Mutating a minibinder against a Bacillales methyltransferase

A proline, its nonpolar ring set in a loop just past a helix, marks the binding site on this S-adenosylmethionine-dependent methyltransferase from Bacillales. The binder was a helical protein of 70 residues. All structures and binding effects described here, however plausible, are computed predictions and were not measured.

Target sequence: MNPKLQKKINNLENIGRFPAEELLELLPIKKTDNVLDLGAGTGYISMSIAERVNTVYALDNDKDVLEYLETQAKERGITNITSVVGDFREIPLDNQLLDIAIASISLHEVKPLATALKEINRILKDRGLFLCIELEKSETSTGPRVSSKDMEVEMLDAGFTIVNKIYPSTQIANQSVYIILAQK

Starting binder: SEAERERNRRAILELQQEALRYYRRSPDGEVRDFAYEIWDFALEQGQRSPDLAAVVAELERLIRRLEALA

Predicted starting complex, target first:
């Protein structure tokens, strides 16, 4: 593995994460579900949920990171993760393929956000669920953030309805988290 | 009234979360399937129904039936 890729893998594995155990408490994941992990990175969410679903589609724009994810999944005997190299604004998946899409701290840099949300809506089945987890925008934010209010408006404009909004006590890097569960 | 509508919407969300707790705790089978149906009913009717108080009453009845099955 080249040093640049190794550094990226190390950074992705050390970045703050919303716990997969808490994620699993937020929606009824079924063994028959096809699930998209938007911004899969090294596969924390993908590998955490794989045993509970039919197929996980692990989407990332970095094919080398996805190859690392595939190696890790193989070492763990996980066979139902499908890597997808792509941009959130033009996702290479068929209309109405997915039961669930999950974006955990992966939408905050997407521009335009509206285009990515329309793509997520397109690839979800009717009544499909979208779980969005992000850091709340604050005075002390050190990078791009989308406030919970703005994300809600953008989701409505993209054709979602809002099922629930959750503000957990869990913080990531001393920043507040918001969670929006939406439905197509 | 708007206040009553908001109270009912919140009640629907709470009952939906109760169904989800049964779903998570239950092994594959009749109880788990029924819990999912209740969760899904809450989702659909909470979005579409003109009478949220009736939805709350129905969800309360369905949760009691779920409890009896568990």
């Amino acid at each position: 593995m080249n040093p640049k890729l190794q550094k990226k893998i190390n950074n992705l594995e050390n970045i703050g994460r919303f716990p997969a155990e808490e994620l699993l408490e937020l929606l009824p994941i079924k063994k028959t579900d096809n699930v998209l992990d938007l911004g899969a990175g090294t596969g924390y969410i993908s590998m955490s949920i794989a045993e509970r679903v039919n197929t996980v589609y692990a989407l990332d724009n970095d094919k080398d990171v996805l190859e690392y994810l595939e190696t890790q999944a193989k070492e763990r005997g996980i066979t139902n993760i499908t890597s997808v190299v792509g941009d959130f604004r033009e996702i290479p998946l068929d209309n109405q393929l997915l039961d669930i899409a999950i974006a955990s701290i992966s939408l905050h840099e997407v521009k335009p956000l509206a285009t990515a949300l329309k793509e997520i809506n397109r690839i979800l089945k009717d009544r499909g669920l979208f779980l969005c987890i992000e850091l709340e925008k604050s005075e002390t934010s050190t990078g791009p953030r989308v406030s919970s209010k703005d994300m809600e408006v953008e989701m409505l404009d993209a054709g979602f309805t809002i099922v629930n909004k959750i503000y957990p006590s869990t913080q990531i890097a001393n920043q507040s988290v918001y969670i929006i569960l939406a439905q197509k | 009234s708007e206040a009553e509508r908001e109270r009912n919407r919140r009640a629907i969300l709470e009952l939906q979360q109760e169904a989800l707790r049964y779903y998570r705790r239950s092994p594959d089978g009749e109880v788990r399937d029924f819990a999912y149906e209740i969760w899904d009913f809450a989702l659909e009717q909470g979005q579409r129904s003109p009478d949220l108080a009736a939805v709350v009453a129905e969800l309360e009845r369905l949760i009691r039936r779920l409890e009896a099955l568990a």

That proline is the target's P28, in the loop from L27 to K30, with strands carrying R127, L129 and T161 to N164 nearby. In the starting model, the binder's first helix presented L20, Y23 and R24 to the loop and the residues just before it. Its second helix brought Y36 and W39 against the proline, and D40, L43 and Q47 against the strands. Each mutant was made from, and compared with, the best design so far, called the parent sequence.

1. The double mutant L20F, Y23F was predicted to bind more weakly than the parent sequence. The binder's L20 had rested against target L26, L27 and P28, while its Y23 lay on P28 and I29 and hydrogen-bonded to the I29 backbone. The mutant could not be placed reliably on the target. Either the added bulk at 20 or the missing hydroxyl at 23 might have been responsible, and neither mutation was kept.

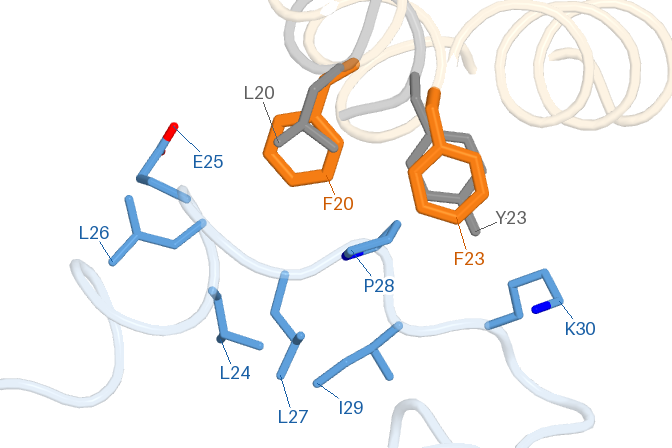
L20F and Y23F beside target residues L24 to K30, with old side chains in gray, new ones in orange and the target's residues in blue. Dashes in these pictures mark polar contacts in a single prediction; the text goes by what most predictions agree on, which may be fewer bonds.

2. R24Q with E44D gave tighter predicted binding. On the first helix, R24 had packed against target E25 and hydrogen-bonded to its backbone; the glutamine kept that packing and bonded to the backbone of target L27. On the second helix, E44 had only grazed target R127, whereas the shorter aspartate formed a salt bridge with it, joining the binder's D40. Both changes made chemical sense, but their contributions could not be separated. The pair entered the parent sequence.

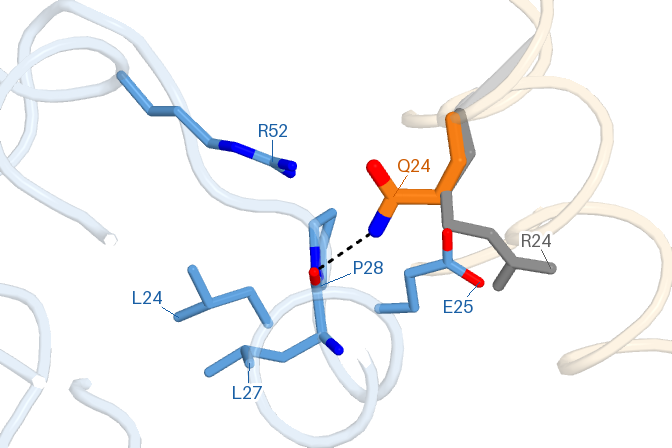
R24Q near target L24, E25, L27, P28 and R52.

3. L13I was predicted to bind more weakly and was dropped. The leucine, on the binder's first helix, had packed against target N164, but isoleucine made only glancing contact with V163 and N164. Isoleucine has the same atoms and branches closer to the backbone, so it probably could not put as much of its surface against the strand.

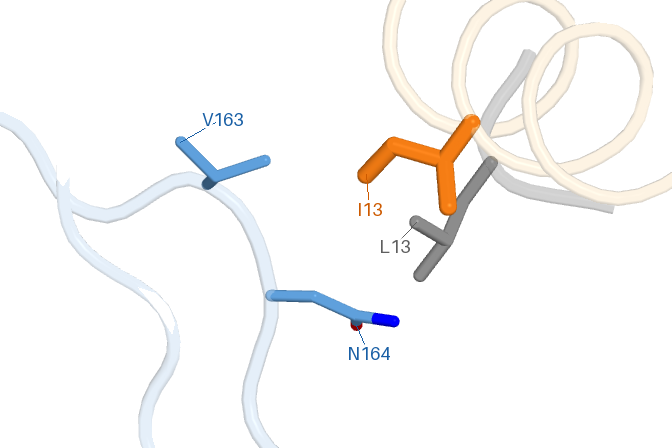
L13I opposite target V163 and N164.

4. Predicted binding was far weaker for L20E with Q47F, and the parent sequence stayed. No dependable model of the complex emerged. Glutamate brought a charge to where the binder's L20 had met the nonpolar side chains of target L26, L27 and P28. Phenylalanine, meanwhile, could not replace the hydrogen bond from the binder's Q47 to the backbone of target I162. Either defect might have been enough.

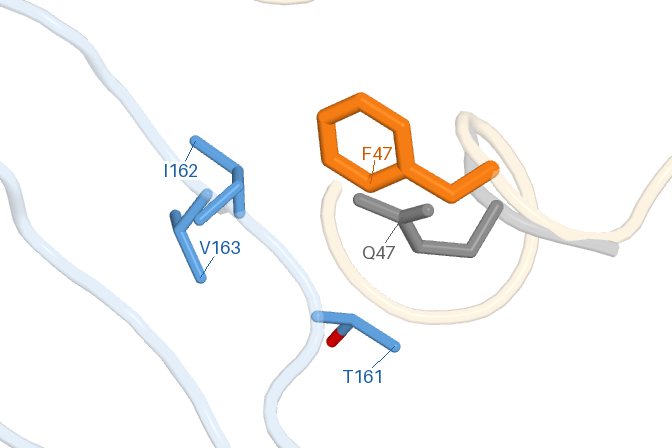
Q47F near target T161, I162 and V163, with the mutant laid onto the earlier design's pose.

5. L20Y, on its own, was predicted to bind much more weakly and was discarded. Its position on the target was uncertain, so there were no new contacts to inspect. The likely difficulty was that a long, rigid ring with a polar tip did not fit where leucine had nestled against target L26, L27 and P28.

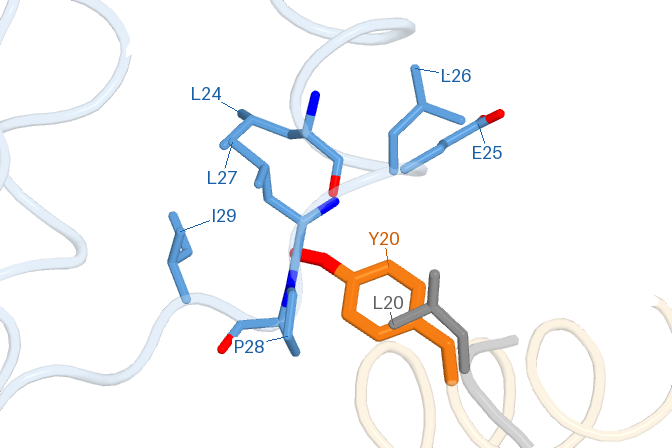
L20Y beside target residues L24 to I29.

6. With Y36R, the binder was predicted to bind far more weakly. The tyrosine, on the second helix, had packed against target P28 and K30 and hydrogen-bonded to K30; with arginine, no convincing arrangement of the two proteins was found. Aromatic rings pack well on proline, and the mutation presumably gave up that fit while putting a positive charge near the target's lysine. Y36 was retained.

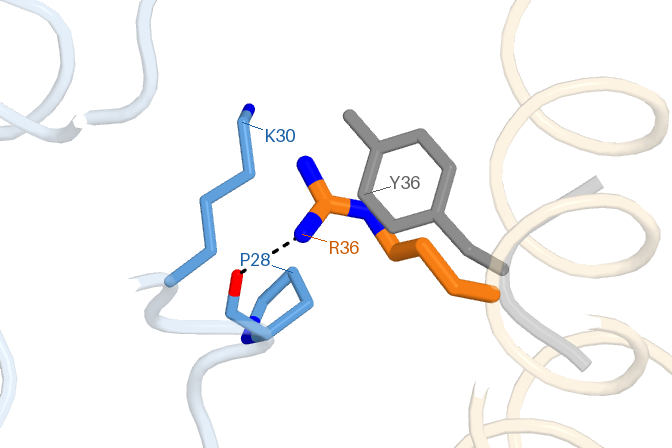
Y36R next to target P28 and K30.

7. W39V also led to much weaker predicted binding and was set aside. The binder's tryptophan had touched both P28 and L129 of the target, spanning the loop and a neighboring strand. The mutant had no reliable binding mode. Valine is hydrophobic too, but it was probably much too short to cover both residues.

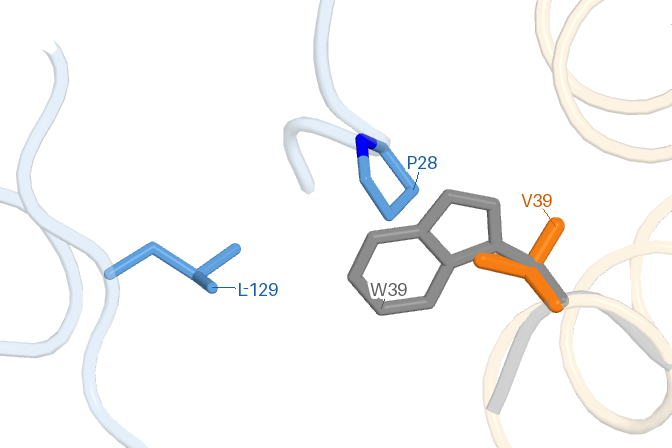
W39V near target P28 and L129, with the mutant superimposed on the earlier design's pose.

8. The L43V mutant was predicted to bind more tightly and became the parent sequence. Leucine, on the second helix, had packed against target V163 and Q183. Valine kept only the V163 contact, and elsewhere the binder's L20 slipped away from target L27. These losses do not explain the gain, although a smaller side chain may have let the helix sit more comfortably on the strands.

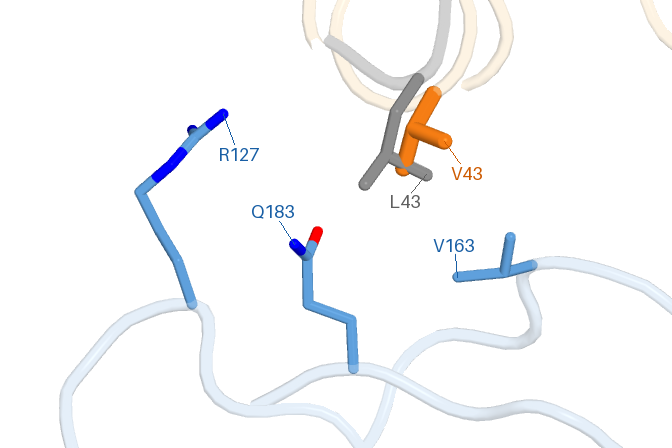
L43V facing target R127, V163 and Q183.

9. L20V with Y23F was predicted to bind about as tightly as the parent sequence. Valine touched target E25 through P28, where leucine had by then touched only L26 and P28. Phenylalanine gave up the hydrogen bond to the target's I29 backbone but extended its packing to K30. Elsewhere, the binder's L13 reached target I166, its Q16 bonded to N164, and its Q24 left E25 for the backbone of target L24. The salt bridge from binder D44 to target R127 was lost. All this rearrangement brought no net benefit, and the pair was not adopted.

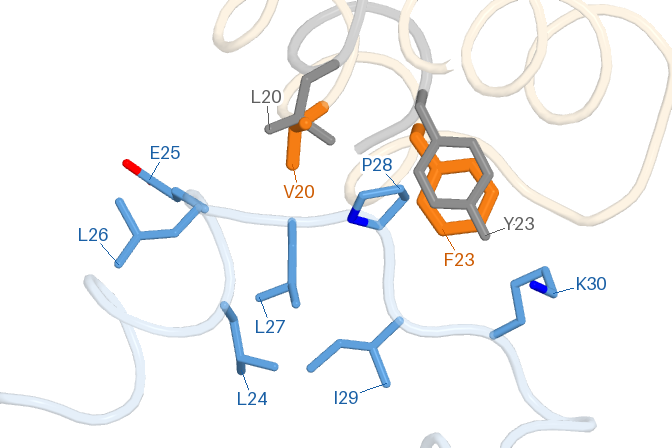
L20V and Y23F along target residues L24 to K30.

10. Y23W was predicted to bind a great deal more weakly, so it went no further. The binder's tyrosine had lain across target P28 and I29 and bonded to the I29 backbone, whereas the tryptophan mutant could not be positioned with any certainty. Its wider, fused ring may have been more than the space beside the loop could accept.

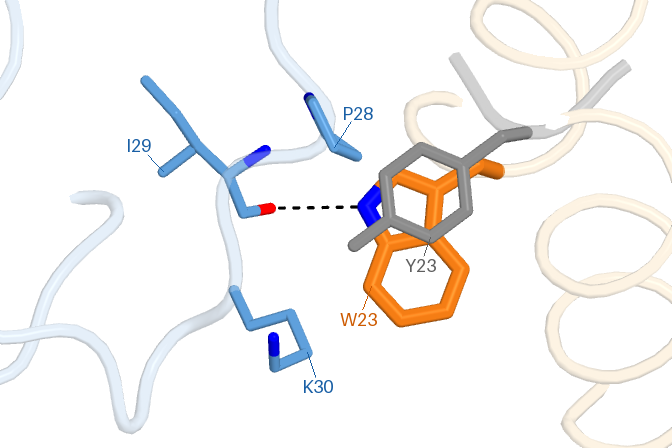
Y23W beside target P28, I29 and K30.

11. Y23F alone gave tighter predicted binding and was carried forward. The ring again lost the hydrogen bond to target I29 and packed against P28, I29 and K30. The binder's L20 regained target L27, and its Q24 bonded to the backbone of target L24 while losing a bond to that of E25. The fit of the ring evidently mattered more than the hydroxyl. This also suggested that L20V had cancelled the benefit in mutant 9, and that L20F had been the liability in mutant 1, though that one had a different parent sequence.

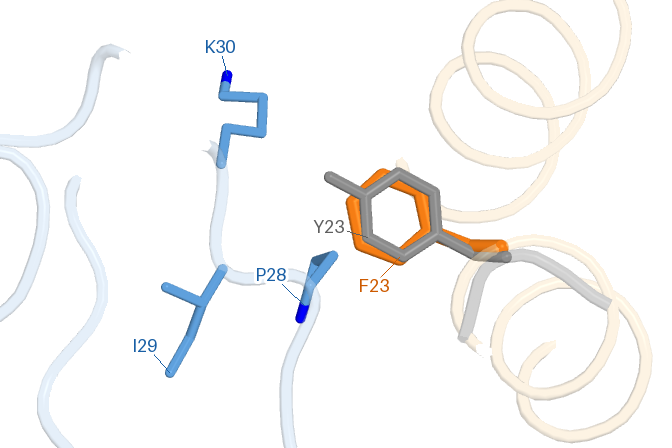
Y23F against target P28, I29 and K30.

12. Combining F23W with Q24L made predicted binding far weaker, and both were rejected. The complex could not be modelled with confidence. Tryptophan replaced the binder's ring on target P28, I29 and K30, and leucine removed the amide that had bonded to the backbone of target L24 and L27. Tryptophan at 23 had already been very costly by itself, so this mutant said little about leucine at 24.

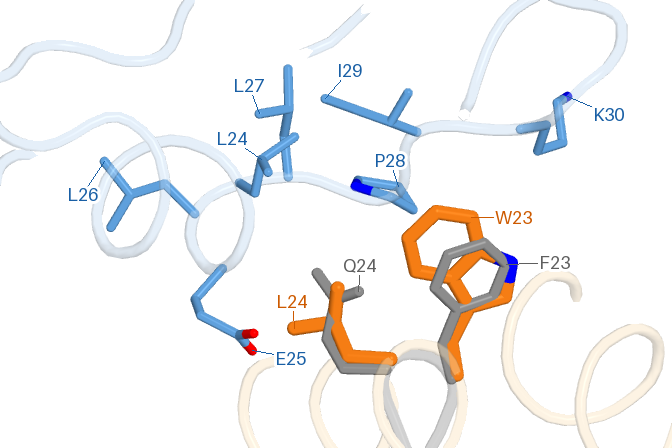
Q24L and F23W near target residues L24 to K30, with the mutant overlaid on the earlier design's pose.

13. Q24N was predicted to bind more tightly, making it the new parent sequence. Asparagine, shorter by a methylene, still packed against target E25 and now hydrogen-bonded to its backbone in place of those of target L24 and L27. Hydrogen bonds also appeared from the binder's Q17 to target N164 and from the binder's R32 to the target's I29 backbone. The shorter amide may have let the binder settle so that these other groups came within reach.

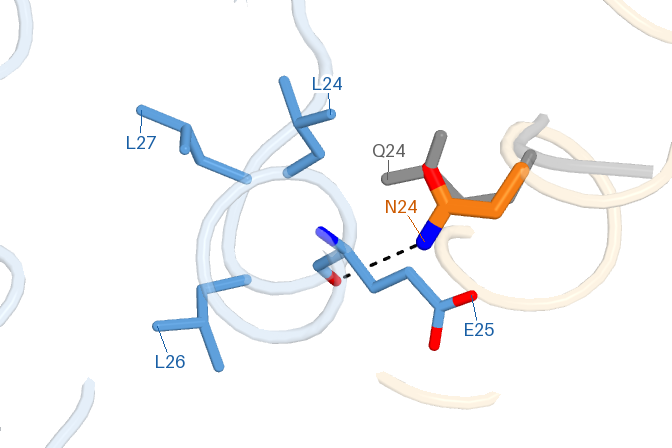
Q24N alongside target L24, E25, L26 and L27.

14. For W39I, the prediction was much weaker binding, and the tryptophan stayed. As with valine, no trustworthy complex was obtained. One more carbon on a branched side chain apparently did not make up for the broad, flat surface that the binder's W39 had offered to target P28 and L129.

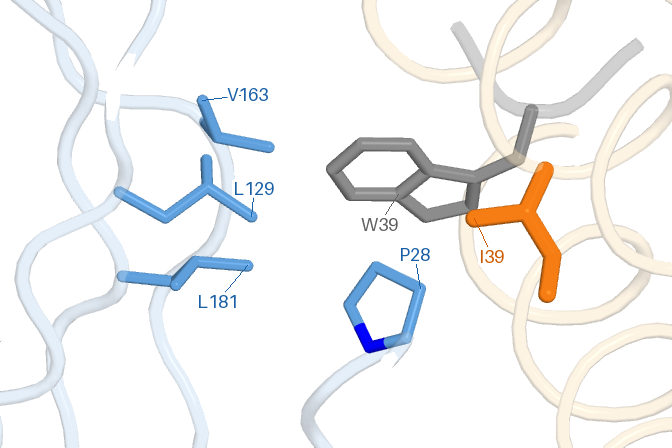
W39I near target P28, L129, V163 and L181.

15. L20R was predicted to bind far more weakly and was not kept. The mutant lacked a well-defined position on the target. Arginine has a nonpolar stem, but it is longer than leucine and ends in a charged group that needs water or polar partners. The side chains of target L26, L27 and P28 probably gave it neither room nor a partner.

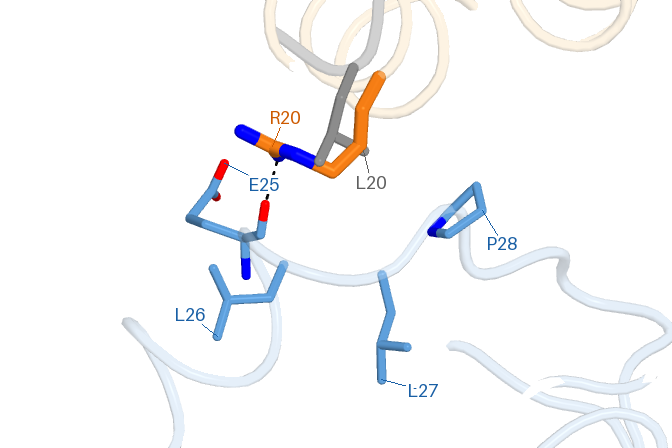
L20R next to target E25, L26, L27 and P28.

16. The Q16Y, W39F mutant was predicted to bind more weakly. On the first helix, Q16 had just brushed target V163, while tyrosine packed against V163 and N164 and hydrogen-bonded to N164. Phenylalanine at 39 preserved the contacts with target P28 and L129. The binder's R25 gained a salt bridge to target E25, but its N24 switched backbone partners from target E25 to L24, and the hydrogen bonds from its Q17 and R32 disappeared. The smaller ring at 39 or displacement of Q17 by the tyrosine could each account for the decline. The parent sequence was unchanged.

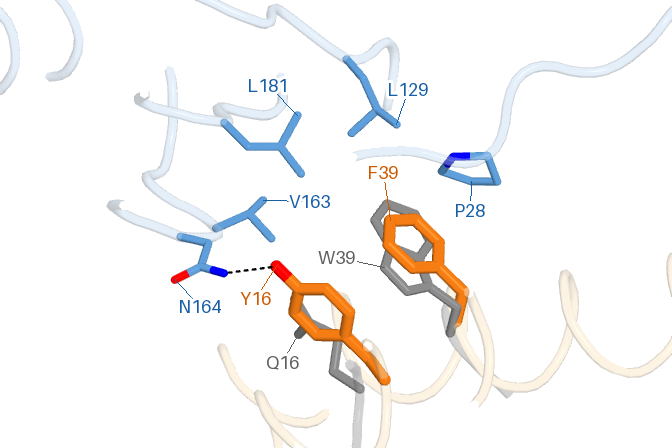
W39F and Q16Y among target P28, L129, V163, N164 and L181.

17. L20W brought far weaker predicted binding and was abandoned. Once again the binder could not be seated reliably. Tryptophan offers plenty of hydrophobic surface, yet it fared badly, as tyrosine had. The space against target L26, L27 and P28 therefore seemed to select for size and shape as well as nonpolar character.

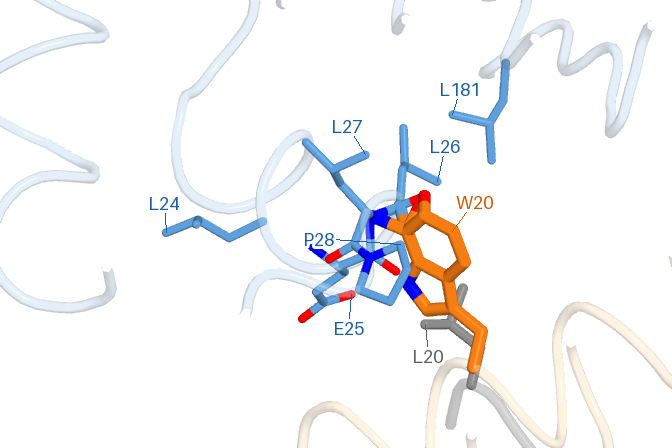
L20W beside target residues L24 to P28 and L181.

18. Q17R was predicted to bind much more weakly, leaving the parent sequence in place. The glutamine, on the first helix, had hydrogen-bonded to target N164, whereas arginine merely skimmed I166. The binder's Q16 took over the bond to N164, and its L20 picked up target E25. However, its N24 lost both packing and hydrogen bonding to E25, bonding to the backbone of target L24 instead, and its R32 let go of target I29. The longer, charged side chain seemed to have disturbed contacts well beyond its own.

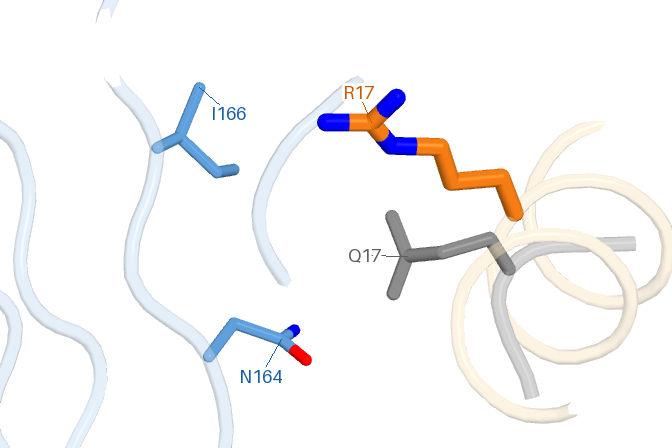
Q17R near target N164 and I166.

The best design was mutant 13, which differed from the start by Y23F, R24N, L43V and E44D. It was predicted to bind far more tightly than the starting binder, with a confidently modelled interface.

Final binder: SEAERERNRRAILELQQEALRYFNRSPDGEVRDFAYEIWDFAVDQGQRSPDLAAVVAELERLIRRLEALA

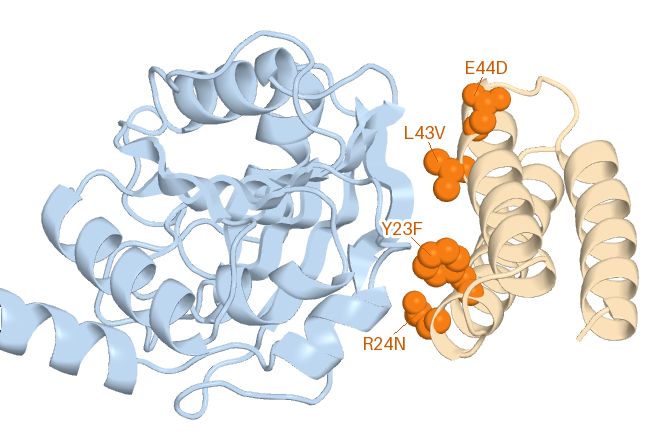
The whole final complex, with the target in pale blue, the binder in pale orange and the side chains that differ from the start as orange spheres.

For this target, the predictions favored a closely fitted set of nonpolar and aromatic side chains around its P28: leucine at binder position 20, phenylalanine at 23, tyrosine at 36 and tryptophan at 39, the last also reaching target L129. Against the strands, they favored leucine at 13 on target N164 and a compact valine at 43 on target V163.

Around this core, the preferred polar groups were asparagine at binder position 24 for the target's E25 backbone and glutamine at 17 for target N164. The best model also had the binder's R32 and Q47 bonding to the backbones of target I29 and I162, and its D40 and D44 pairing with target R127, although none of these four was tested alone.

The choices to avoid, by the same predictions, were rings or charges at binder position 20, tryptophan at 23, arginine at 17 or 36, isoleucine at 13, and valine or isoleucine at 39. Every retained mutation made a side chain smaller, but shrinking position 39 to an aliphatic residue was heavily penalized, so the predictions favored matching each side chain to the space available.